# Mutations in a minibinder against a nucleotidyltransferase domain protein

The target was the polymerase beta nucleotidyltransferase domain-containing protein from Desulfobacteraceae bacterium IS3.

Target sequence: MEKNRISFLSIEYERKYLDMIRCMTLRIFQGHDCTIFLFGSRAEGKFQRGSDYDIGVSGLDEPTFFRLKARLSDEVEESLIPYKADVVNFDKVSEDFKNIALRNTVLWKRN

Starting binder sequence: SPAAQGARELLSLLMLLVEDNPDEESLEAYLDQARREREDFGLSEAEVEVVVAEMREIFEAAQ

Predicted structure:
Amino acid sequence: MEKNRISFLSIEYERKYLDMIRCMTLRIFQGHDCTIFLFGSRAEGKFQRGSDYDIGVSGLDEPTFFRLKARLSDEVEESLIPYKADVVNFDKVSEDFKNIALRNTVLWKRN
Amino acid sequence: SPAAQGARELLSLLMLLVEDNPDEESLEAYLDQARREREDFGLSEAEVEVVVAEMREIFEAAQ
Repeated sequence: MEKNRISFLSIEYERKYLDMIRCMTLRIFQGHDCTIFLFGSRAEGKFQRGSDYDIGVSGLDEPTFFRLKARLSDEVEESLIPYKADVVNFDKVSEDFKNIALRNTVLWKRN
Repeated sequence: SPAAQGARELLSLLMLLVEDNPDEESLEAYLDQARREREDFGLSEAEVEVVVAEMREIFEAAQ
């Protein structure tokens, strides 16, 4: 019988931090024609201690994407949110990656 | 900012410590220690209290 570690964040607090990062993302990307969605373990509801946020973006040119990604990273680092945002340009990933990642997503912004 | 980075580091440390000893007496002891050591994290007295308040809310929500 293996001992599992106790989760240190309640579902309420996980939802609070997720909502904070969603709001930051939407504000920073506001005014751009792009699609934004959550994917990965948090979109599936299967996350463990320390899971980062996997945020997918499509429809931006690469310089704009990198600029907005950097601004989001800076804001997350200035907050008390204890996890990182991993922002992925879905216009630049392989089809195999898309096939796996897009199985479970939560849409945040439609172009 | 250095203070924001210190606050995140301190909060992460507190979450680790409380996870290992998740009772209210231990929480209060860890919070008192955080206040005494705030300068190691580059935090003013007001700034460490922001971290303390957040840790208390996390603890209460987990009960």

Every structure and outcome described here was computed, and nothing said about binding was measured.

1. The binder mutant Leu16Val + Glu54Arg ranked lower than the parent sequence, at this point the starting design. It put a smaller, β-branched side chain in helix 1 and reversed a charge in helix 3. Neither sequence could be placed reliably on the target, so there were no contacts to explain the result.

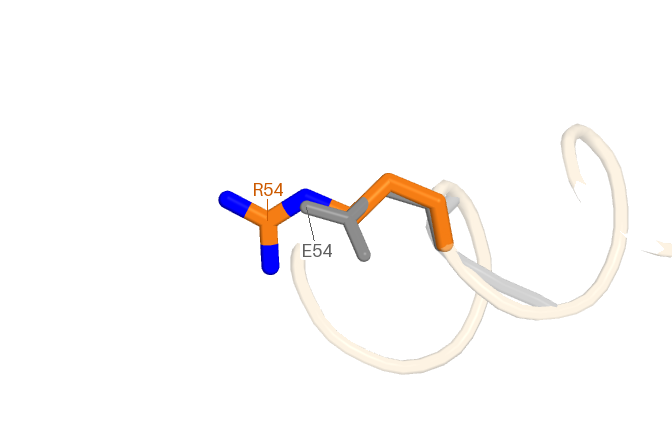
Glu54Arg, with the old binder laid onto the new pose and no target residue close enough to draw; in the close-ups, old side chains are gray, new ones orange and target residues blue. Dashes in these pictures mark polar contacts in a single prediction; a bond that most other predictions lack is treated as absent in the text.

2. Leu11His + Leu16Arg + Glu19Arg was predicted to be damaging. Two leucines of the binder's first helix became polar, and an acid in the following loop became basic. Trading hydrophobic surface for positive charge left the binding mode as uncertain as before.

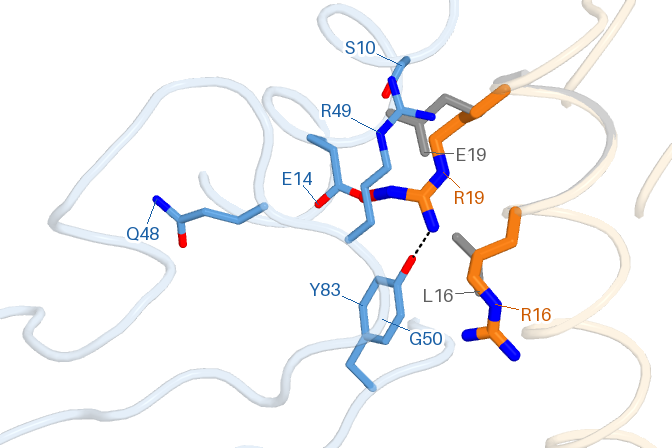
Glu19Arg and Leu16Arg, with the old binder laid onto the new pose, and target Ser10, Glu14, Gln48, Arg49, Gly50 and Tyr83.

3. Ala4Lys + Ile58Val also ranked worse than the parent sequence. Lysine added a long, charged side chain near the start of helix 1, while valine removed one carbon from a hydrophobic side chain in helix 3. Without a dependable model of the complex, neither effect could be traced.

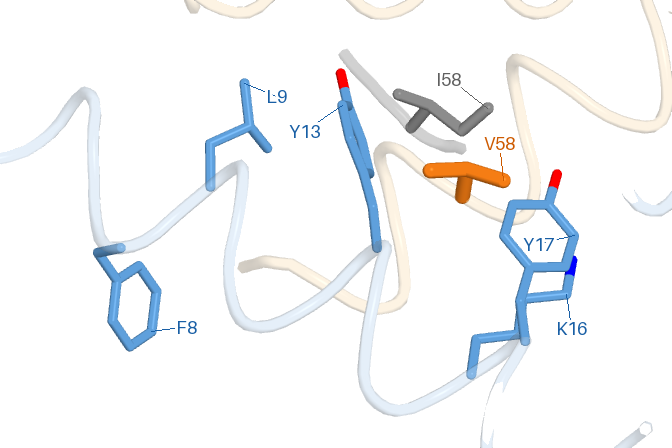
Ile58Val with target Phe8, Leu9, Tyr13, Lys16 and Tyr17.

4. With Glu19Met + Glu54Ile + Ile58Thr, the ranking fell. Two binder acids, one in the loop and one in helix 3, became hydrophobic, while position 58 gained a hydroxyl. Redistributing the nonpolar surface in this way produced no convincing complex.

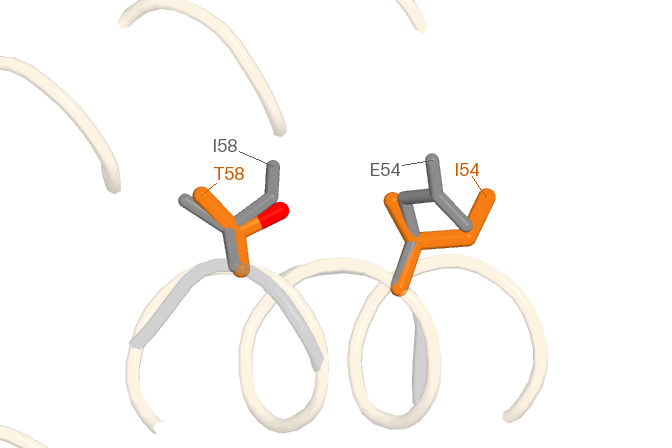
Glu54Ile and Ile58Thr, with the old binder laid onto the new pose and no target residue within drawing distance.

5. Glu19Asp + Ala62Phe ranked lower. The loop kept its negative charge on a shorter side chain, and the end of helix 3 acquired an aromatic ring. Such a ring can bury considerable surface if a pocket is available, but no reliable placement emerged to suggest one.

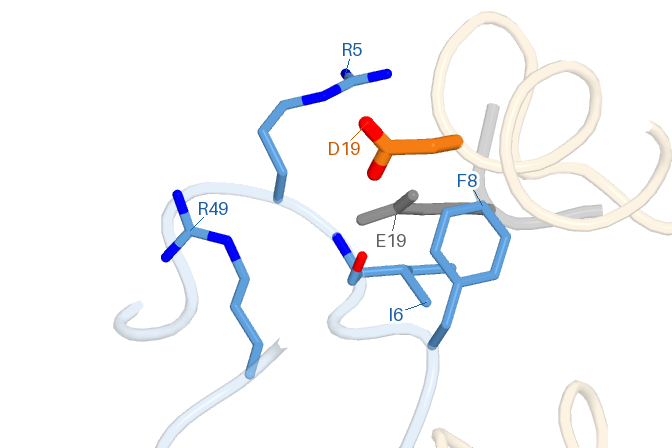
Glu19Asp with target Arg5, Ile6, Phe8 and Arg49.

6. The triple mutant Ser1Tyr + Ala7Glu + Asp20Tyr was predicted to be damaging. It introduced tyrosines at the binder's N terminus and in the loop, and in effect moved a negative charge from that loop into helix 1. The binder's position remained unresolved, and the parent sequence was kept.

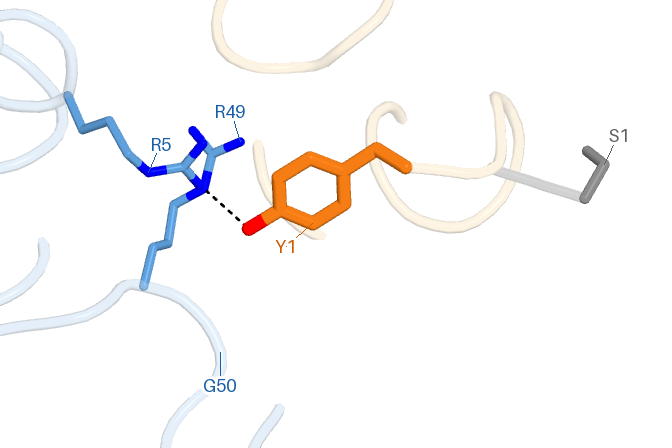
Ser1Tyr, with the old binder laid onto the new pose, and target Arg5, Arg49 and Gly50.

7. Pro2Glu + Asp20Glu ranked worse. Proline often suits the first turn of a helix, as does glutamate, and lengthening the loop aspartate by one methylene preserved its charge. These were chemically reasonable substitutions, but the models were too uncertain to show why they fell short.

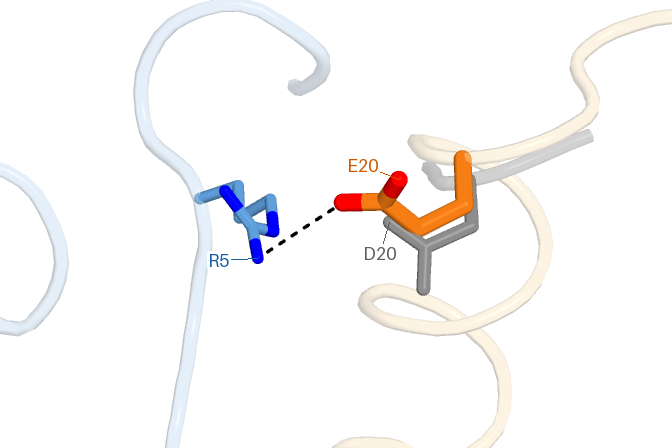
Asp20Glu with target Arg5.

8. Met15Leu + Glu54Phe + Ile58Leu came out lower than the parent sequence. The mutations at binder positions 15 and 58 exchanged hydrophobic residues of similar size, whereas phenylalanine replaced a carboxylate with a ring. A greasier helix 3 was not enough, in this combination, to define an interface.

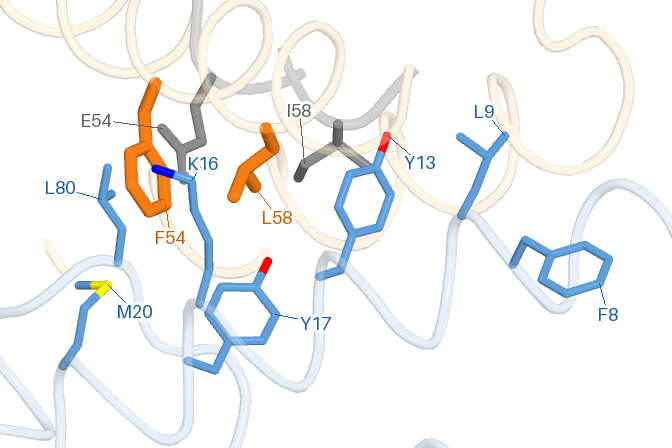
Glu54Phe and Ile58Leu with target Phe8, Leu9, Tyr13, Lys16, Tyr17, Met20 and Leu80.

9. Ser1Thr + Ala4Phe + Leu11Phe ranked lower as well. Threonine retained the N-terminal hydroxyl, and the two phenylalanines sat two turns apart on the same face of helix 1. Although they offered a sizeable aromatic patch, it found no well-defined partner on the target.

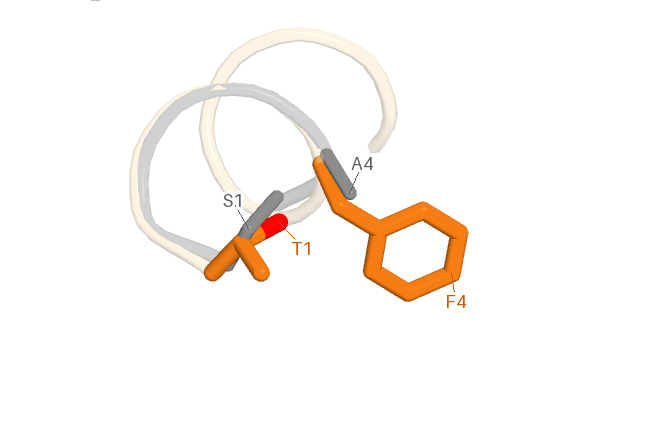
Ser1Thr and Ala4Phe, with the old binder laid onto the new pose and no target residue near enough to show.

10. The prediction for Asp20Ala + Glu57Leu was that it would be damaging. The binder lost carboxylates from both the loop and helix 3, giving up possible salt bridges in return for nonpolar surface. Neither model was firm enough to reveal whether that exchange mattered.

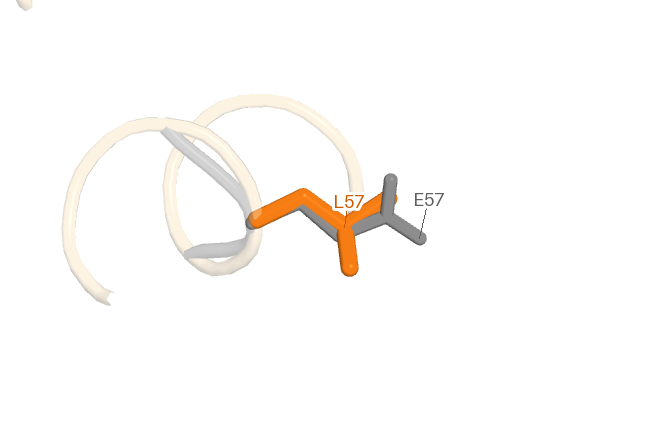
Glu57Leu, with the old binder laid onto the new pose and no target residue close enough to draw.

11. Arg8Phe + Glu19Arg ranked worse. Helix 1 exchanged a flexible, charged hydrogen-bond donor for a rigid hydrophobic ring, and the loop again received an arginine. This mutant, too, lacked a trustworthy orientation against the target.

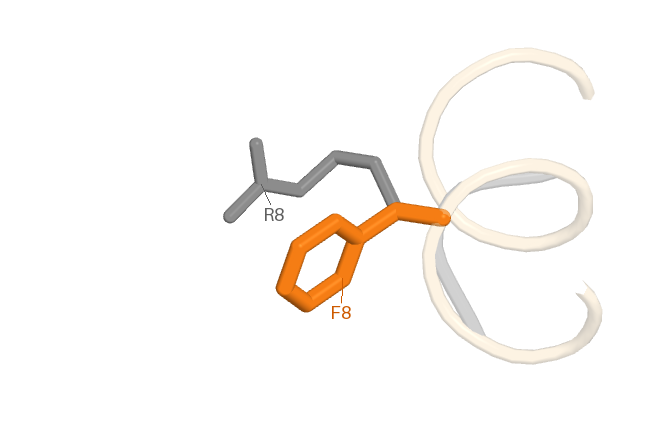
Arg8Phe, with the old binder laid onto the new pose and no target residue in drawing range.

12. For Met15Lys + Glu57Arg, the ranking was again lower. Both mutations made the binder more positive, one by replacing a hydrophobic residue in helix 1 and the other by reversing a charge in helix 3. No credible contacts were available for comparison.

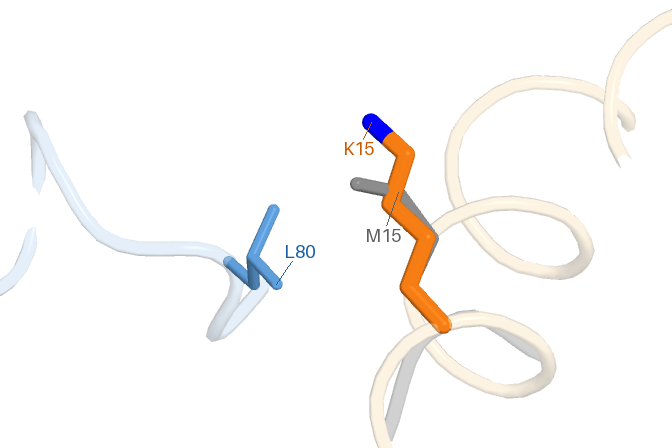
Met15Lys, with the old binder laid onto the new pose, and target Leu80.

13. Leu11Ile + Glu54Arg + Glu57Arg was predicted to be damaging. Alongside a change of branching in helix 1, it turned an acidic patch on neighboring turns of helix 3 into a basic one. The complex was still poorly defined, and the starting design remained the parent sequence.

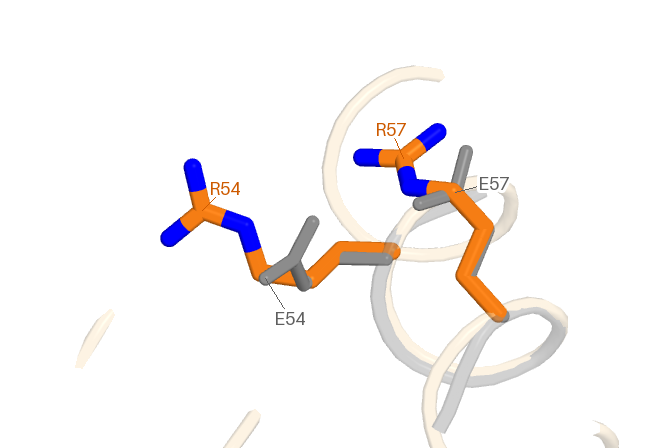
Glu54Arg and Glu57Arg, with the old binder laid onto the new pose and no target residue close enough to show.

14. Leu13Arg + Glu19Ala + Glu24Pro ranked higher and became the parent sequence. The binder now settled into a definite position, with Ala19 in its loop resting against target Ser7. Neither Arg13 in helix 1 nor Pro24 in helix 2 made a persistent contact with the target. A small, neutral residue may have fitted the loop better than the glutamate, methionine, aspartate or arginine tried there. Proline might also have steadied the start of helix 2, and arginine removed a hydrophobic patch that could have supported competing arrangements. These were only inferences, since the three mutations arrived together.

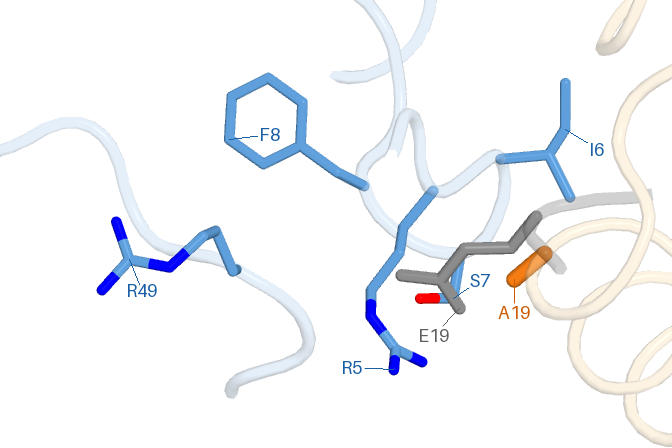
Glu19Ala with target Arg5, Ile6, Ser7, Phe8 and Arg49.

15. Ala7Ser + Arg8His + Glu54Pro ranked far worse, and the defined binding mode disappeared. In the parent sequence, binder Ala7 only grazed target Leu80, but the other two residues were closely engaged. Binder Arg8 hydrogen-bonded to the backbone of target Val76 and Ile81 and lay against Glu77, Ser79 and Leu80. Binder Glu54 pressed against target Tyr13 and Leu80 and hydrogen-bonded to Tyr17. Histidine, shorter and usually neutral, probably could not reproduce the arginine's backbone interactions. Proline removed the carboxylate and was also liable to distort helix 3. Either could have accounted for the loss.

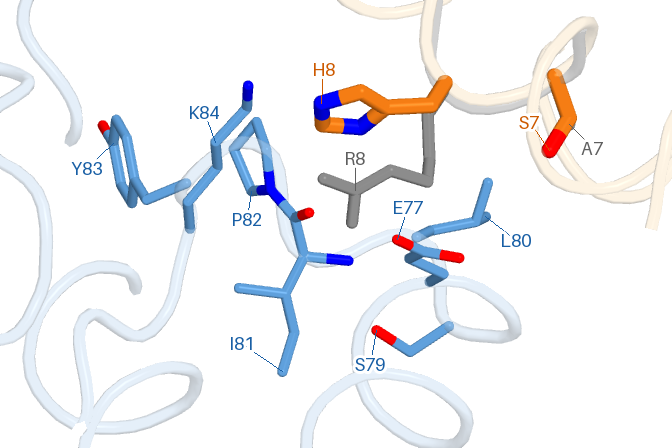
Arg8His and Ala7Ser, with the mutant laid onto the earlier design's pose, and target Glu77, Ser79, Leu80, Ile81, Pro82, Tyr83 and Lys84.

16. Arg8Lys + Met15Val was predicted to be strongly advantageous, and both mutations were carried forward. Binder Lys8 kept the hydrogen bonds to the backbone of target Val76 and Ile81, added one to that of Ser79, and still lay along Glu77 and Leu80. Here a target helix ends in a loop, and such places expose carbonyl oxygens that can gather around a compact ammonium group. At binder position 15, methionine had contacted target Leu9, whereas valine met Tyr13.

The binder also shifted as a whole. Its Leu11 gained packing against target Tyr13 and Tyr17, its Val18 moved from target Ile6 to Leu9, and its Glu57 lost both a hydrogen bond and packing with target Tyr13. Better seating of helix 1 was a plausible reason for the gain, though the lysine's contribution could not be separated from the valine's.

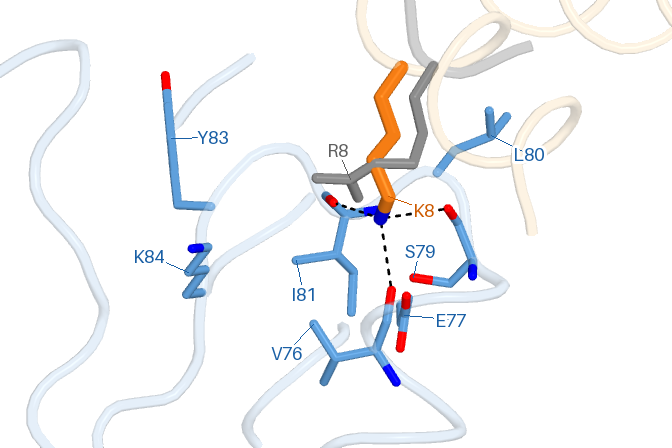
Arg8Lys with target Val76, Glu77, Ser79, Leu80, Ile81, Tyr83 and Lys84.

17. Glu54Ser + Ile58Leu + Phe59Ile, all in helix 3, ranked far lower than the parent sequence. Binder Glu54 had formed a salt bridge with target Lys16 and a hydrogen bond with Tyr17, while packing against both and against Leu80. Serine, short and uncharged, merely brushed these residues. Binder Ile58 had contacted target Lys16 and Tyr17, but leucine lay against Glu12, Tyr13 and Lys16. Binder Phe59 had rested on target Arg5, whereas isoleucine made only glancing contact with Leu9. Farther away, binder Pro22 lost its packing against target Glu2 and its backbone hydrogen bond to Arg5. Removal of the glutamate was the most obvious chemical cost, although it was not tested alone.

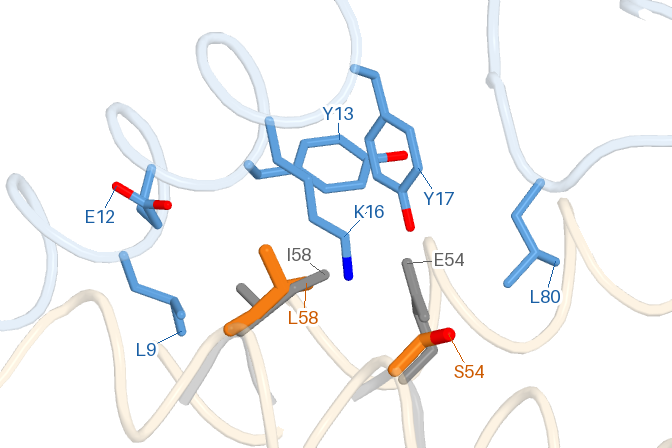
Ile58Leu and Glu54Ser with target Leu9, Glu12, Tyr13, Lys16, Tyr17 and Leu80.

18. Pro22Arg + Asp40Arg ranked better and was retained. In the binder's loop, Pro22 had contacted target Glu2, Arg5 and Ile6, with a hydrogen bond from its backbone to Arg5. Arginine instead lay against target Phe8, whose ring suits a long side chain with a flat guanidinium group. Binder Asp20 gained a salt bridge with target Arg5, Val15 reached target Leu9, and Leu16 met target Met1, while Ala62 lost contact with target Phe8. Releasing the proline's constraint may have let the loop adjust. Position 40, in helix 2, had no lasting target contact as either residue, but an indirect effect of its charge reversal could not be excluded.

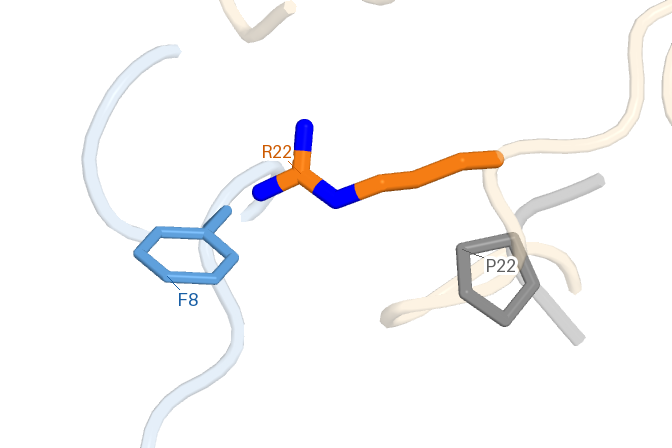
Pro22Arg, with the old binder laid onto the new pose, and target Phe8.

The best design overall carried Arg8Lys + Leu13Arg + Met15Val + Glu19Ala + Pro22Arg + Glu24Pro + Asp40Arg. It ranked far higher than the starting design, and its interface was predicted with confidence.

Final binder sequence: SPAAQGAKELLSRLVLLVADNRDPESLEAYLDQARRERERFGLSEAEVEVVVAEMREIFEAAQ

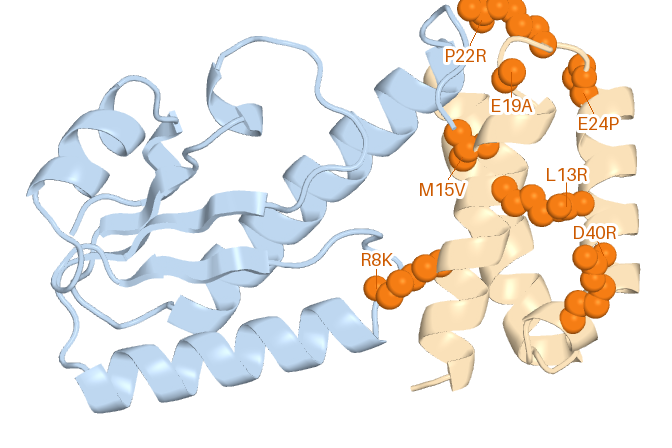
The whole final complex, with the target pale blue, the binder pale orange and side chains that differ from the start shown as orange spheres.

On helix 1, the predictions favored a long, positive hydrogen-bond donor at binder position 8, with lysine in the best design reaching the backbone of target Val76, Ser79 and Ile81. Nearby, binder Ser1 hydrogen-bonded to target Glu78, against which Ala4 packed. Aliphatic residues suited the rest of this face: binder Leu11, Val15 and Val18 together covered target Leu9, Tyr13 and Tyr17, and Leu16 met target Met1.

Elsewhere, the predictions favored acids opposite the target's basic residues. Binder Glu54 and Glu57 paired with target Lys16, and Glu54 also hydrogen-bonded to Tyr17 and packed against Leu80. In the loop, binder Asp20 paired with target Arg5 and hydrogen-bonded to the backbone of Phe8, whose side of the site also received binder Arg22. Compact nonpolar residues completed helix 3, with binder Ile58 against target Glu12 and Lys16, Ala61 against Glu12, and Ala62 against Leu9 and Glu12.

The clearest things to avoid were combinations that removed the long basic side chain at binder position 8 or the glutamate at 54, or put proline within helix 3. Adding aromatic bulk never improved the ranking, though it was tried only before a binding mode was established. Because every mutant changed several residues, these predicted preferences were firmer for the combinations than for any single side chain.